User: A phenylalanine on a helix marks the site on this bacterial DUF4186 domain-containing protein. How does my 67-residue minibinder meet it?

Target: MLAHEEWLKIDLFTRIERSDFRMRFVPREADKQYVREKGLSVVQKHAEDFVKKRLAPAHPKNDGKQTPMRGAPKGHPVFLAQHATATCCRGCLEKWHGIPQGRELTEEEQKYVVDVLMKWIKRWQ

Starting binder: QRYPRLSAEQKARLLAIIEELMEMNELDPDYDEEAAEEVDARYQDLARAFGLNFSSPSMAYDTVSDQ

Predicted complex (target, then binder):
Amino acid sequence: MLAHEEWLKIDLFTRIERSDFRMRFVPREADKQYVREKGLSVVQKHAEDFVKKRLAPAHPKNDGKQTPMRGAPKGHPVFLAQHATATCCRGCLEKWHGIPQGRELTEEEQKYVVDVLMKWIKRWQ
Amino acid sequence: QRYPRLSAEQKARLLAIIEELMEMNELDPDYDEEAAEEVDARYQDLARAFGLNFSSPSMAYDTVSDQ
């Protein structure tokens, strides 16, 4: 049995690959087309904005209940990535990433989340 | 704060409806937006009934799967 603190030290994507649930979040052709048409730089700007406005507040309105599980076209590939990487709400962020609830995310934590999202998106390019 | 423990039947109901949400695809030629809104409403009602109002569907799934 592995203590939660030791589990957090394991590489994130190794932990994701072991989760049948998280592995079900996969890009569809519309997501791939969106990223091709917009480019990774634009998609990263979208991710930065979503993280800053929707995730970073100490007490986000609805705490990620409204993070869509859908990618493009009605959702966004970043929202899909958030569910795949457990960065969809502050509860998931605490459980999977060790980032505490109850306070605003630091600039470094926001950058970390954006980096995780972009790493996931780049994996299916 | 800890989430309530669910029975095996309650877990199965919640997980199944979250899986329905995951499989709905607006690009499907047969996509039915009204049906999609009904599935989302059923999820919201079920999550609320189980005391999961403050969880995203993904957090709800993780929490229930770990019980």
């Amino acid at each position: 049995m592995l203590a939660h603190e030791e589990w957090l030290k394991i590489d994130l994507f190794t932990r994701i690959e072991r989760s049948d649930f998280r592995m079900r979040f996969v890009p569809r052709e519309a997501d791939k087309q969106y990223v091709r048409e917009k480019g990774l730089s634009v998609v990263q700007k979208h991710a930065e904005d979503f993280v800053k406005k929707r995730l970073a507040p100490a007490h986000p309105k609805n705490d990620g209940k409204q993070t869509p599980m859908r990618g493009a076209p009605k959702g966004h590939p970043v929202f899909l990535a958030q569910h795949a990487t457990a960065t969809c709400c502050r509860g998931c962020l605490e459980k999977w990433h060790g980032i505490p609830q109850g306070r605003e995310l630091t600039e470094e934590e926001q950058k970390y989340v954006v980096d995780v999202l972009m790493k996931w998106i780049k994996r299916w390019q | 704060q800890r989430y309530p423990r669910l029975s095996a039947e309650q877990k199965a109901r919640l997980l199944a409806i979250i899986e329905e949400l995951m499989e709905m695809n607006e690009l499907d030629p047969d996509y039915d937006e009204e049906a999609a809104e009904e599935v989302d409403a059923r999820y919201q009602d079920l999550a609320r009934a189980f005391g999961l109002n403050f969880s995203s569907p993904s957090m709800a799934y993780d929490t229930v799967s770990d019980q």

Expert: That is target Phe21, contacted by binder Met22 in helix 1 and Ser58 and Tyr61 in helix 3. Binder Glu19, Asp62 and Asp66 form salt bridges with target Arg24, Arg22 and Lys95, respectively. Every structure and binding effect here comes from computation, with nothing measured experimentally.

User: What does p.Leu21Met/p.Glu33Phe/p.Met59Phe do to the binder?

Expert: This candidate scores above the start and becomes the current lead. The pose shifts, with binder Met21 reaching target Met69 and binder Phe33, in helix 2, reaching target Lys74. In helix 3, Phe59 covers target Cys89, Gly91 and Cys92, as methionine does. A flat ring may suit those small residues, but no replacement can be credited alone.

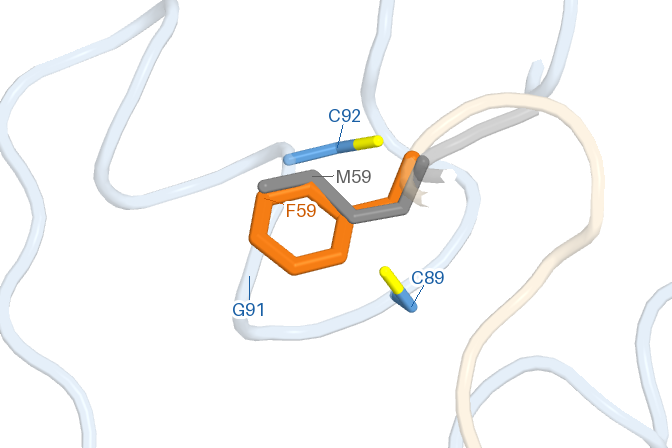
Binder p.Met59Phe, with the old side chain gray, the new one orange, and target Cys89, Gly91 and Cys92 blue. Throughout, dashed lines are the polar contacts of just the one model drawn; the description keeps to bonds found in a majority of the models.

User: Building on that, what about p.Phe33Glu/p.Asp40His/p.Asp62Glu?

Expert: It scores about level with the current lead, which stays. Binder Glu33 only grazes target Lys74, while position 40 in helix 2 trades a salt bridge with target Arg70 for contact with Lys65. The longer binder Glu62 keeps its bonds to target Arg22 and Trp96 and adds a salt bridge to Lys95. Gains and losses may cancel.

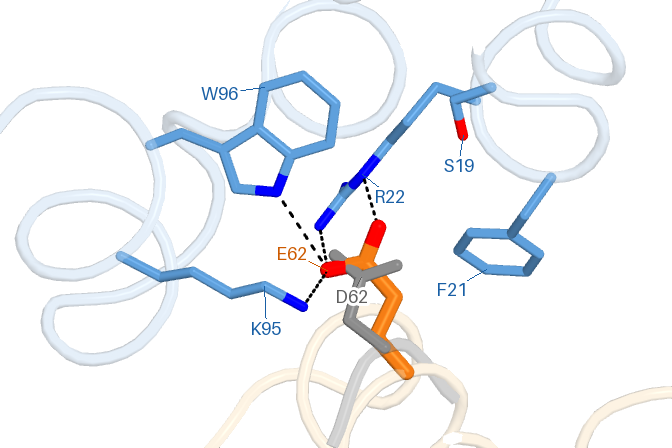
Binder p.Asp62Glu beside target Phe21, Arg22, Lys95 and Trp96.

User: How does p.Glu19Thr/p.Tyr61Ile fare?

Expert: The modelled interaction gets much weaker. In helix 1, short, neutral Thr19 loses the salt bridge to target Arg24. Binder Ile61 still meets target Phe21, though without an aromatic ring, and the binder shifts so that its Met22 leaves target Phe21 and Arg24. Either replacement could be responsible.

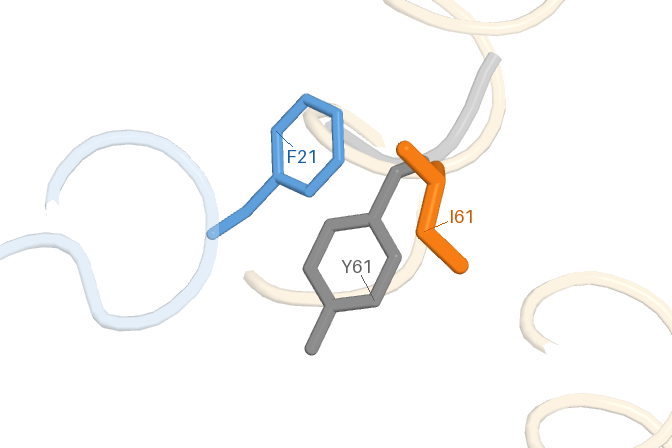
Binder p.Tyr61Ile next to target Phe21.

User: And p.Asp40Glu/p.Phe59Ile?

Expert: This candidate falls far below the current lead. In the lead, binder Asp40 pairs with target Arg70 and binder Phe59 covers the target's cysteine patch. Branched isoleucine might fit there poorly, but the candidate cannot be placed reliably, so its contacts are unknown.

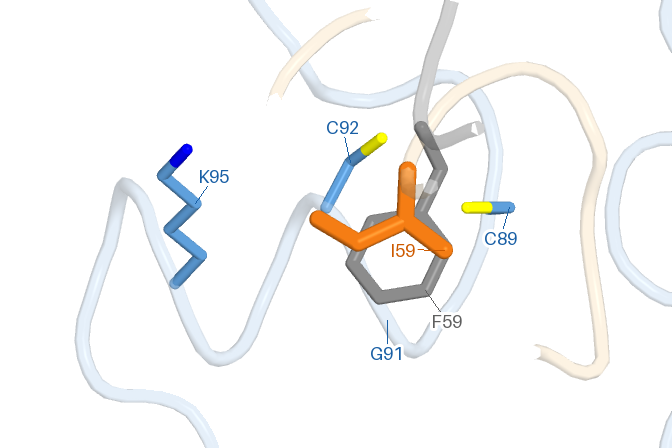
Binder p.Phe59Ile with target Cys89, Gly91, Cys92 and Lys95.

User: What happens with p.Gln44Leu/p.Phe59Gln?

Expert: A much weaker modelled interaction results. Position 44 in helix 2 loses target Lys65, and as the pose moves, binder Ile18 leaves target Phe21. Binder Gln59 still touches target Cys89, Gly91 and Cys92, suggesting that a polar amide can reach this patch without matching what a nonpolar ring offers.

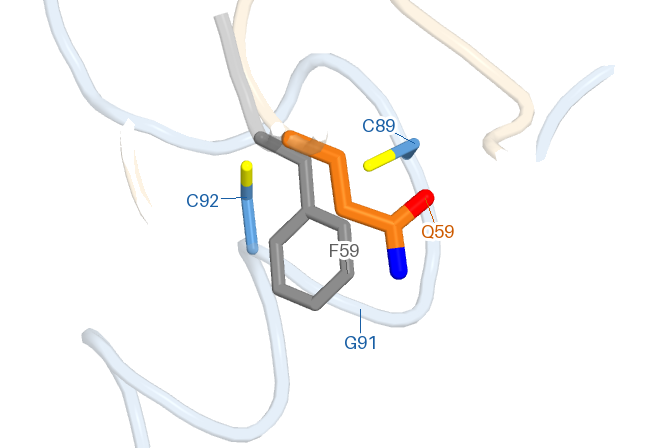
Binder p.Phe59Gln beside target Cys89, Gly91 and Cys92.

User: Where does p.Pro57Asn/p.Tyr61Phe land?

Expert: Far below the current lead, and without a trustworthy pose. In the lead, binder Pro57 rests against target Met69 and binder Tyr61 against target Phe21. Losing proline's rigidity at the start of helix 3 may matter, as may losing the tyrosine hydroxyl.

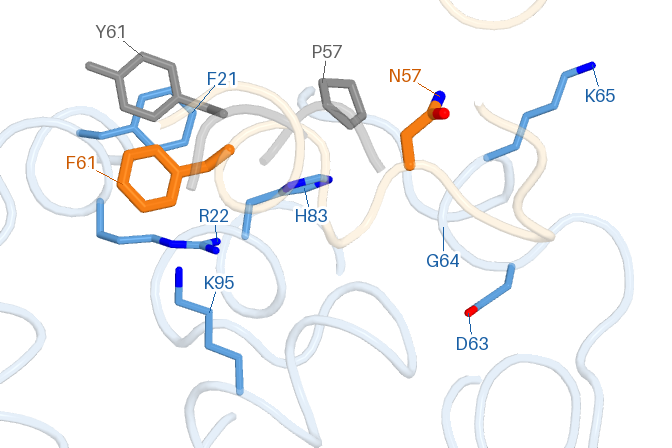
Binder p.Pro57Asn/p.Tyr61Phe laid onto the earlier design's pose, with target residues including Phe21, Arg22, Asp63 and His83.

User: What about p.Glu19Thr/p.Leu27Asp, both in helix 1?

Expert: The modelled interaction weakens sharply. Binder Thr19 again gives up the salt bridge to target Arg24, and binder Glu26 loses its bonds to target Arg24 and Arg28. Position 27 goes from brushing target Arg28 to brushing Ala30 and Pro73. Leaving Arg24 without its acidic partners is a plausible cause.

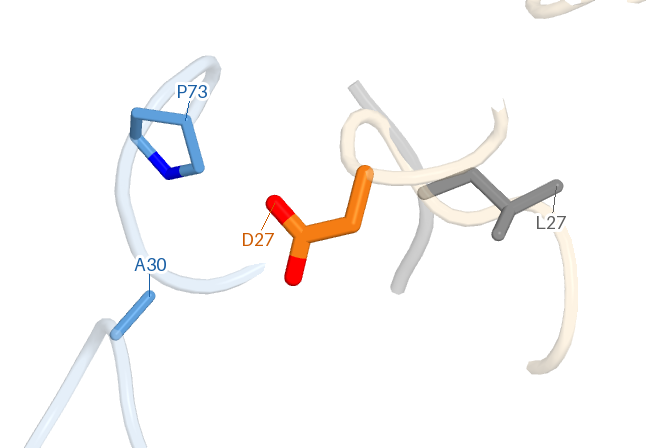
Binder p.Leu27Asp near target Ala30 and Pro73, with the old binder laid onto the new pose.

User: How does p.Phe59Leu/p.Asp62Ser compare?

Expert: It scores far below the current lead, and its placement is uncertain. In the lead, binder Asp62 pairs with target Arg22, touches Lys95 and hydrogen-bonds to Trp96. Serine lacks the charge for that basic neighbourhood, which may compound the removal of the ring at binder position 59.

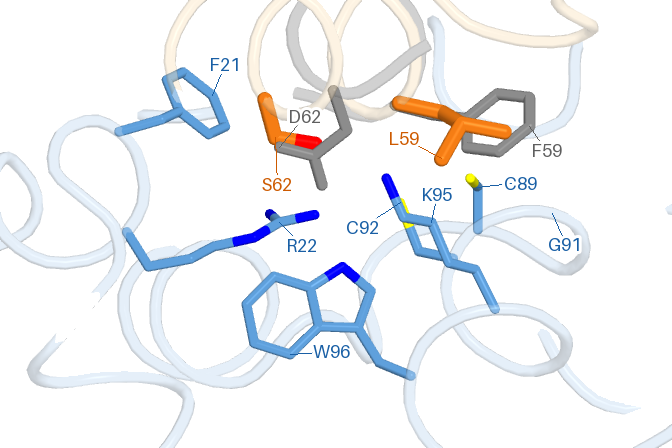
Binder p.Phe59Leu/p.Asp62Ser with target residues including Arg22, Cys92, Lys95 and Trp96.

User: And p.Asn25Asp/p.Ser58Asp?

Expert: The modelled interaction becomes far weaker, and no dependable pose emerges. In the lead, Asn25 in helix 1 contacts target Arg28 and Met69, while binder Ser58 lies against target Phe21 and hydrogen-bonds to His83. Burying a charge there could be costly, though the two replacements are not separated.

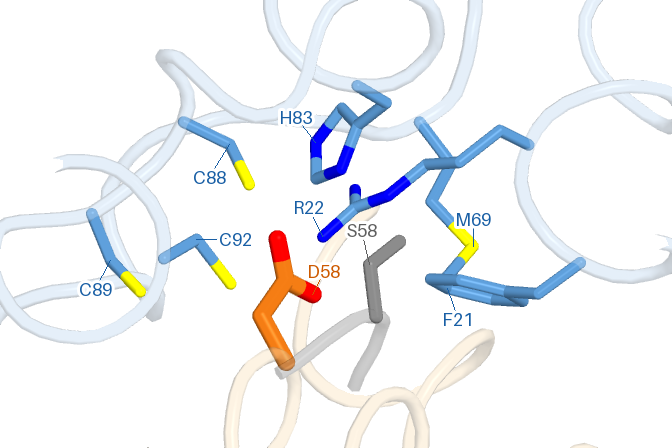
Binder p.Ser58Asp among target residues including Phe21, Met69, His83 and Cys88.

User: What comes of p.Glu23Trp/p.Ser58Phe?

Expert: A score far below the current lead. Glu23 in the lead's helix 1 only skims target Arg24, whereas binder Ser58 has a hydrogen bond to target His83 that a phenylalanine side chain cannot make. The ring may also crowd the site, but the pose is too uncertain to tell.

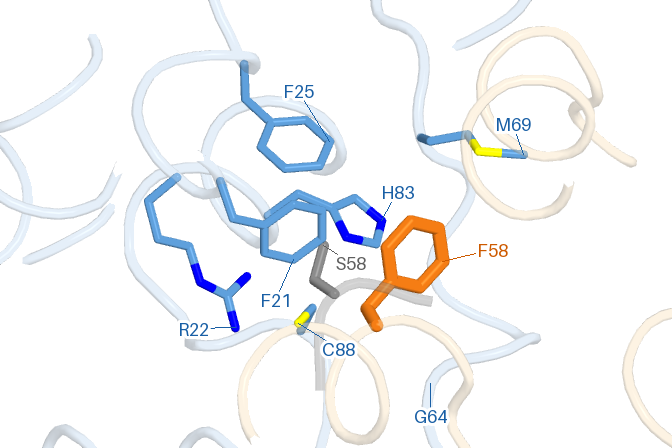
Binder p.Ser58Phe with target residues including Phe21, Phe25, Met69 and His83.

User: How about p.Gln44Lys/p.Phe59Leu?

Expert: This candidate scores below the current lead. Binder position 44 loses target Lys65, possibly through charge repulsion. In a shifted pose, binder Leu59 keeps target Gly91 and Cys92 but exchanges Cys89 for Lys95. The drop is smaller than when leucine accompanies p.Asp62Ser, hinting that binder Asp62 matters.

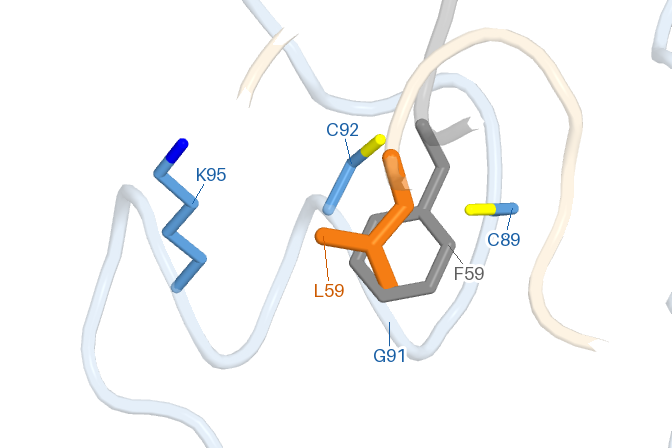
Binder p.Phe59Leu beside target Cys89, Gly91, Cys92 and Lys95.

User: What does p.Met22Val/p.Leu27Ala do?

Expert: The modelled interaction gets stronger, making this the current lead. Both helix 1 side chains shrink. Binder Val22 retains target Phe21, Arg24 and Met69 but loses Phe25, and binder Ala27 hardly reaches target Arg28, much like leucine. Other contacts with target Met69 and Lys65 disappear too, so the contacts do not explain the gain.

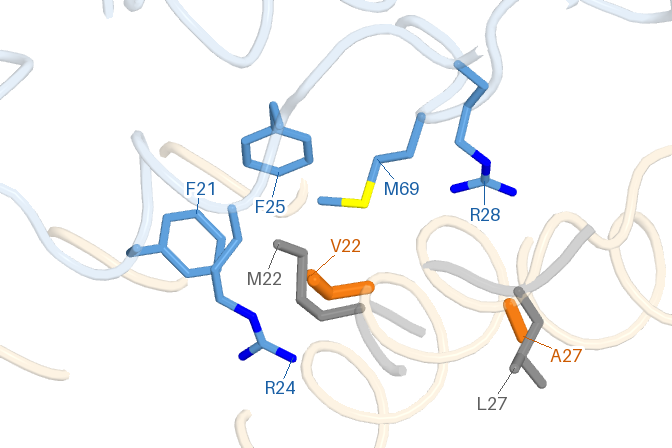
Binder p.Met22Val/p.Leu27Ala with target Phe21, Arg24, Phe25, Arg28 and Met69.

User: From there, how does p.Asp28Asn/p.Asp40Tyr fare?

Expert: It scores above the current lead and takes its place. In the loop after helix 1, Asp28 only grazes target Arg28, whereas Asn28 hydrogen-bonds to the backbone of target Gly71, Ala72 and Lys74. An amide can donate hydrogen bonds as well as accept them, which probably suits this loop. Binder position 40 goes from brushing target Gln66 to lying against Lys65, which also gains a salt bridge from binder Glu37. Binder Ser55 picks up target Asn62 and Asp63. Either replacement, or both, may supply the gain.

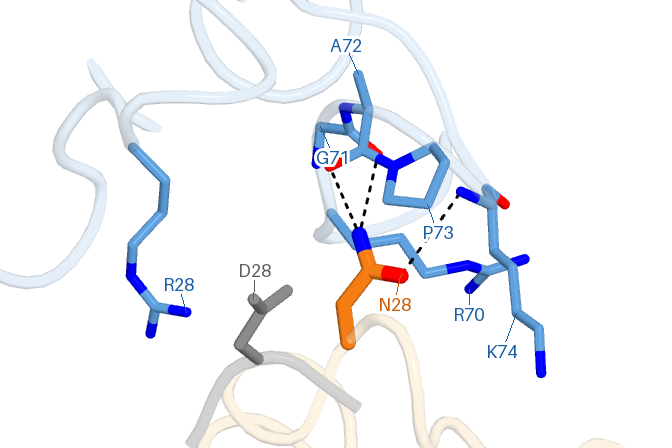
Binder p.Asp28Asn beside target Arg28 and the stretch from Arg70 to Lys74.

User: And p.Glu19Gln/p.Asn28Tyr/p.Ser58Val?

Expert: The modelled interaction is much weaker, with no reliable placement. Binder Glu19 makes only marginal contact with target Arg24 in this lead, so the other replacements look likelier causes. They remove the amide that bonds to the target's loop and the hydroxyl that bonds to its His83.

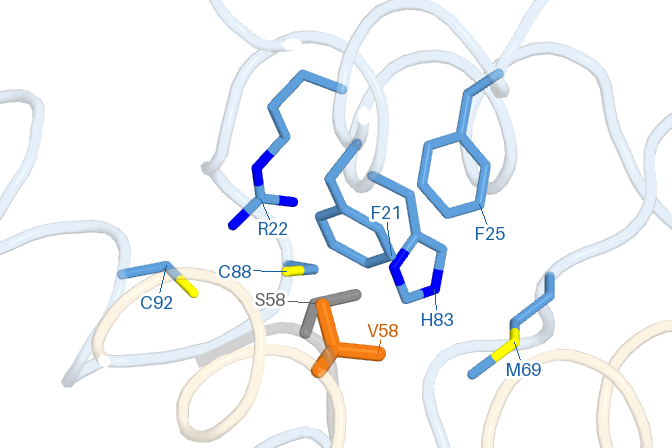
Binder p.Ser58Val among target residues including Phe21, Met69 and His83.

User: Where does p.Asn28Asp/p.Phe59Glu stand?

Expert: Far below the current lead. Binder Asp28 loses the hydrogen bonds to the target's loop backbone. Binder Glu59 keeps target Gly91 and Cys92 but loses Cys89, and its charge probably suits that patch poorly. Binder Ser55 and Ser56 also let go of target Asp63.

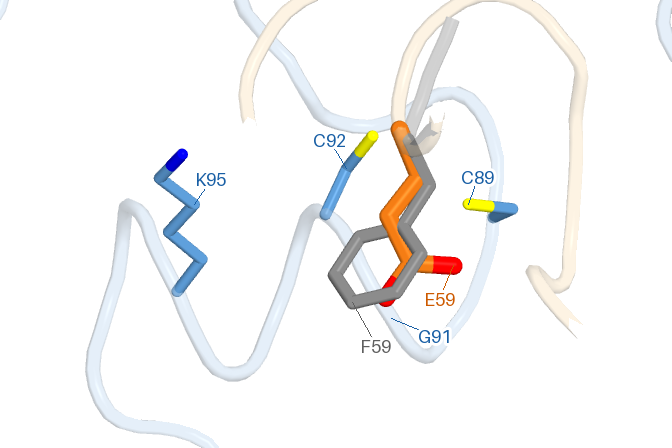
Binder p.Phe59Glu with target Cys89, Gly91, Cys92 and Lys95.

User: What about p.Tyr31Phe/p.Ser58Gly?

Expert: The modelled interaction gets weaker. In the binder's loop, Phe31 still contacts target Arg70 and Lys74 but lacks the hydroxyl that bonds to Arg70. Binder Gly58 loses the hydrogen bond to target His83 and most contact with Phe21. The drop is milder than in other candidates altering Ser58, perhaps because glycine crowds nothing.

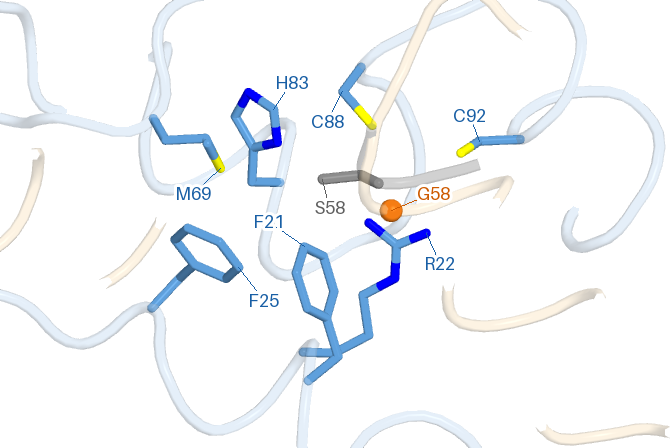
Binder p.Ser58Gly near target residues including Phe21, Arg22, His83 and Cys92.

User: And p.Tyr31Phe/p.Tyr40Arg?

Expert: That candidate scores far below the current lead. Binder Phe31 again lacks the hydrogen bond to target Arg70. Binder Arg40 only skims target Lys65 and Gln66, and binder Glu37 loses its salt bridge. Repulsion between the new arginine and target Lys65 may contribute.

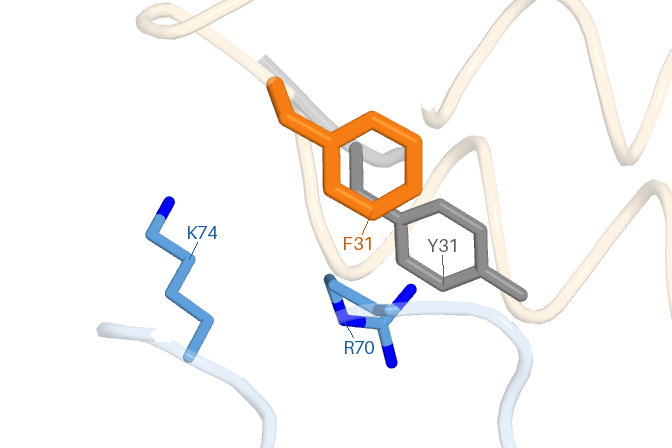
Binder p.Tyr31Phe beside target Arg70 and Lys74.

User: Which design comes out best overall?

Expert: The one carrying p.Leu21Met/p.Met22Val/p.Leu27Ala/p.Asp28Asn/p.Glu33Phe/p.Asp40Tyr/p.Met59Phe. It scores far above the start, and its interface is predicted with confidence.

Final binder: QRYPRLSAEQKARLLAIIEEMVEMNEANPDYDFEAAEEVYARYQDLARAFGLNFSSPSFAYDTVSDQ

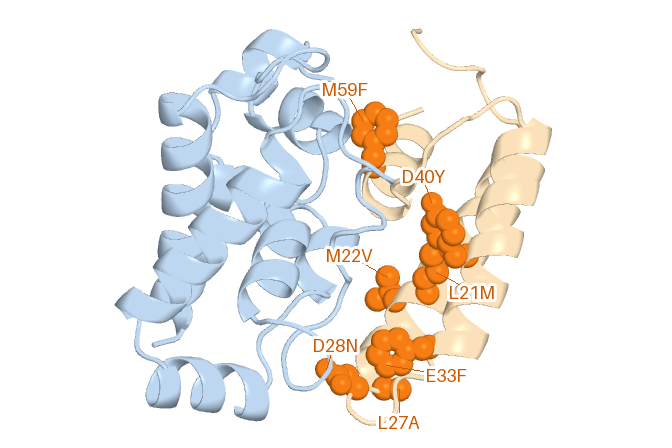
The final complex, with the target pale blue, the binder pale orange, and side chains that differ from the start as orange spheres.

User: So what does this target want from a binder?

Expert: The predictions favor a closely fitted helix 3, although the replacements come in groups, so each preference is an inference. Binder position 58 suits a small hydroxyl for target His83, and 59 an aromatic ring over target Cys89, Gly91 and Cys92. Position 62 suits an acid for target Arg22 and Trp96. Around them, binder Pro57, Tyr61 and Asp66 meet target Met69, Phe21 and Lys95, respectively.

They also favor hydrogen bonds from binder Asn28 and Tyr31 to the target loop spanning Arg70 to Lys74, with binder Glu37 and Tyr40 engaging target Lys65. Helix 1 does well with acids near target Arg24 and compact side chains at 22 and 27.

Candidates score lower when they put bulk or charge at binder position 58, replace the ring at 59, remove the acid at 62, bring positive charge near target Lys65, or strip the hydrogen-bonding groups from binder positions 28, 31 and 58.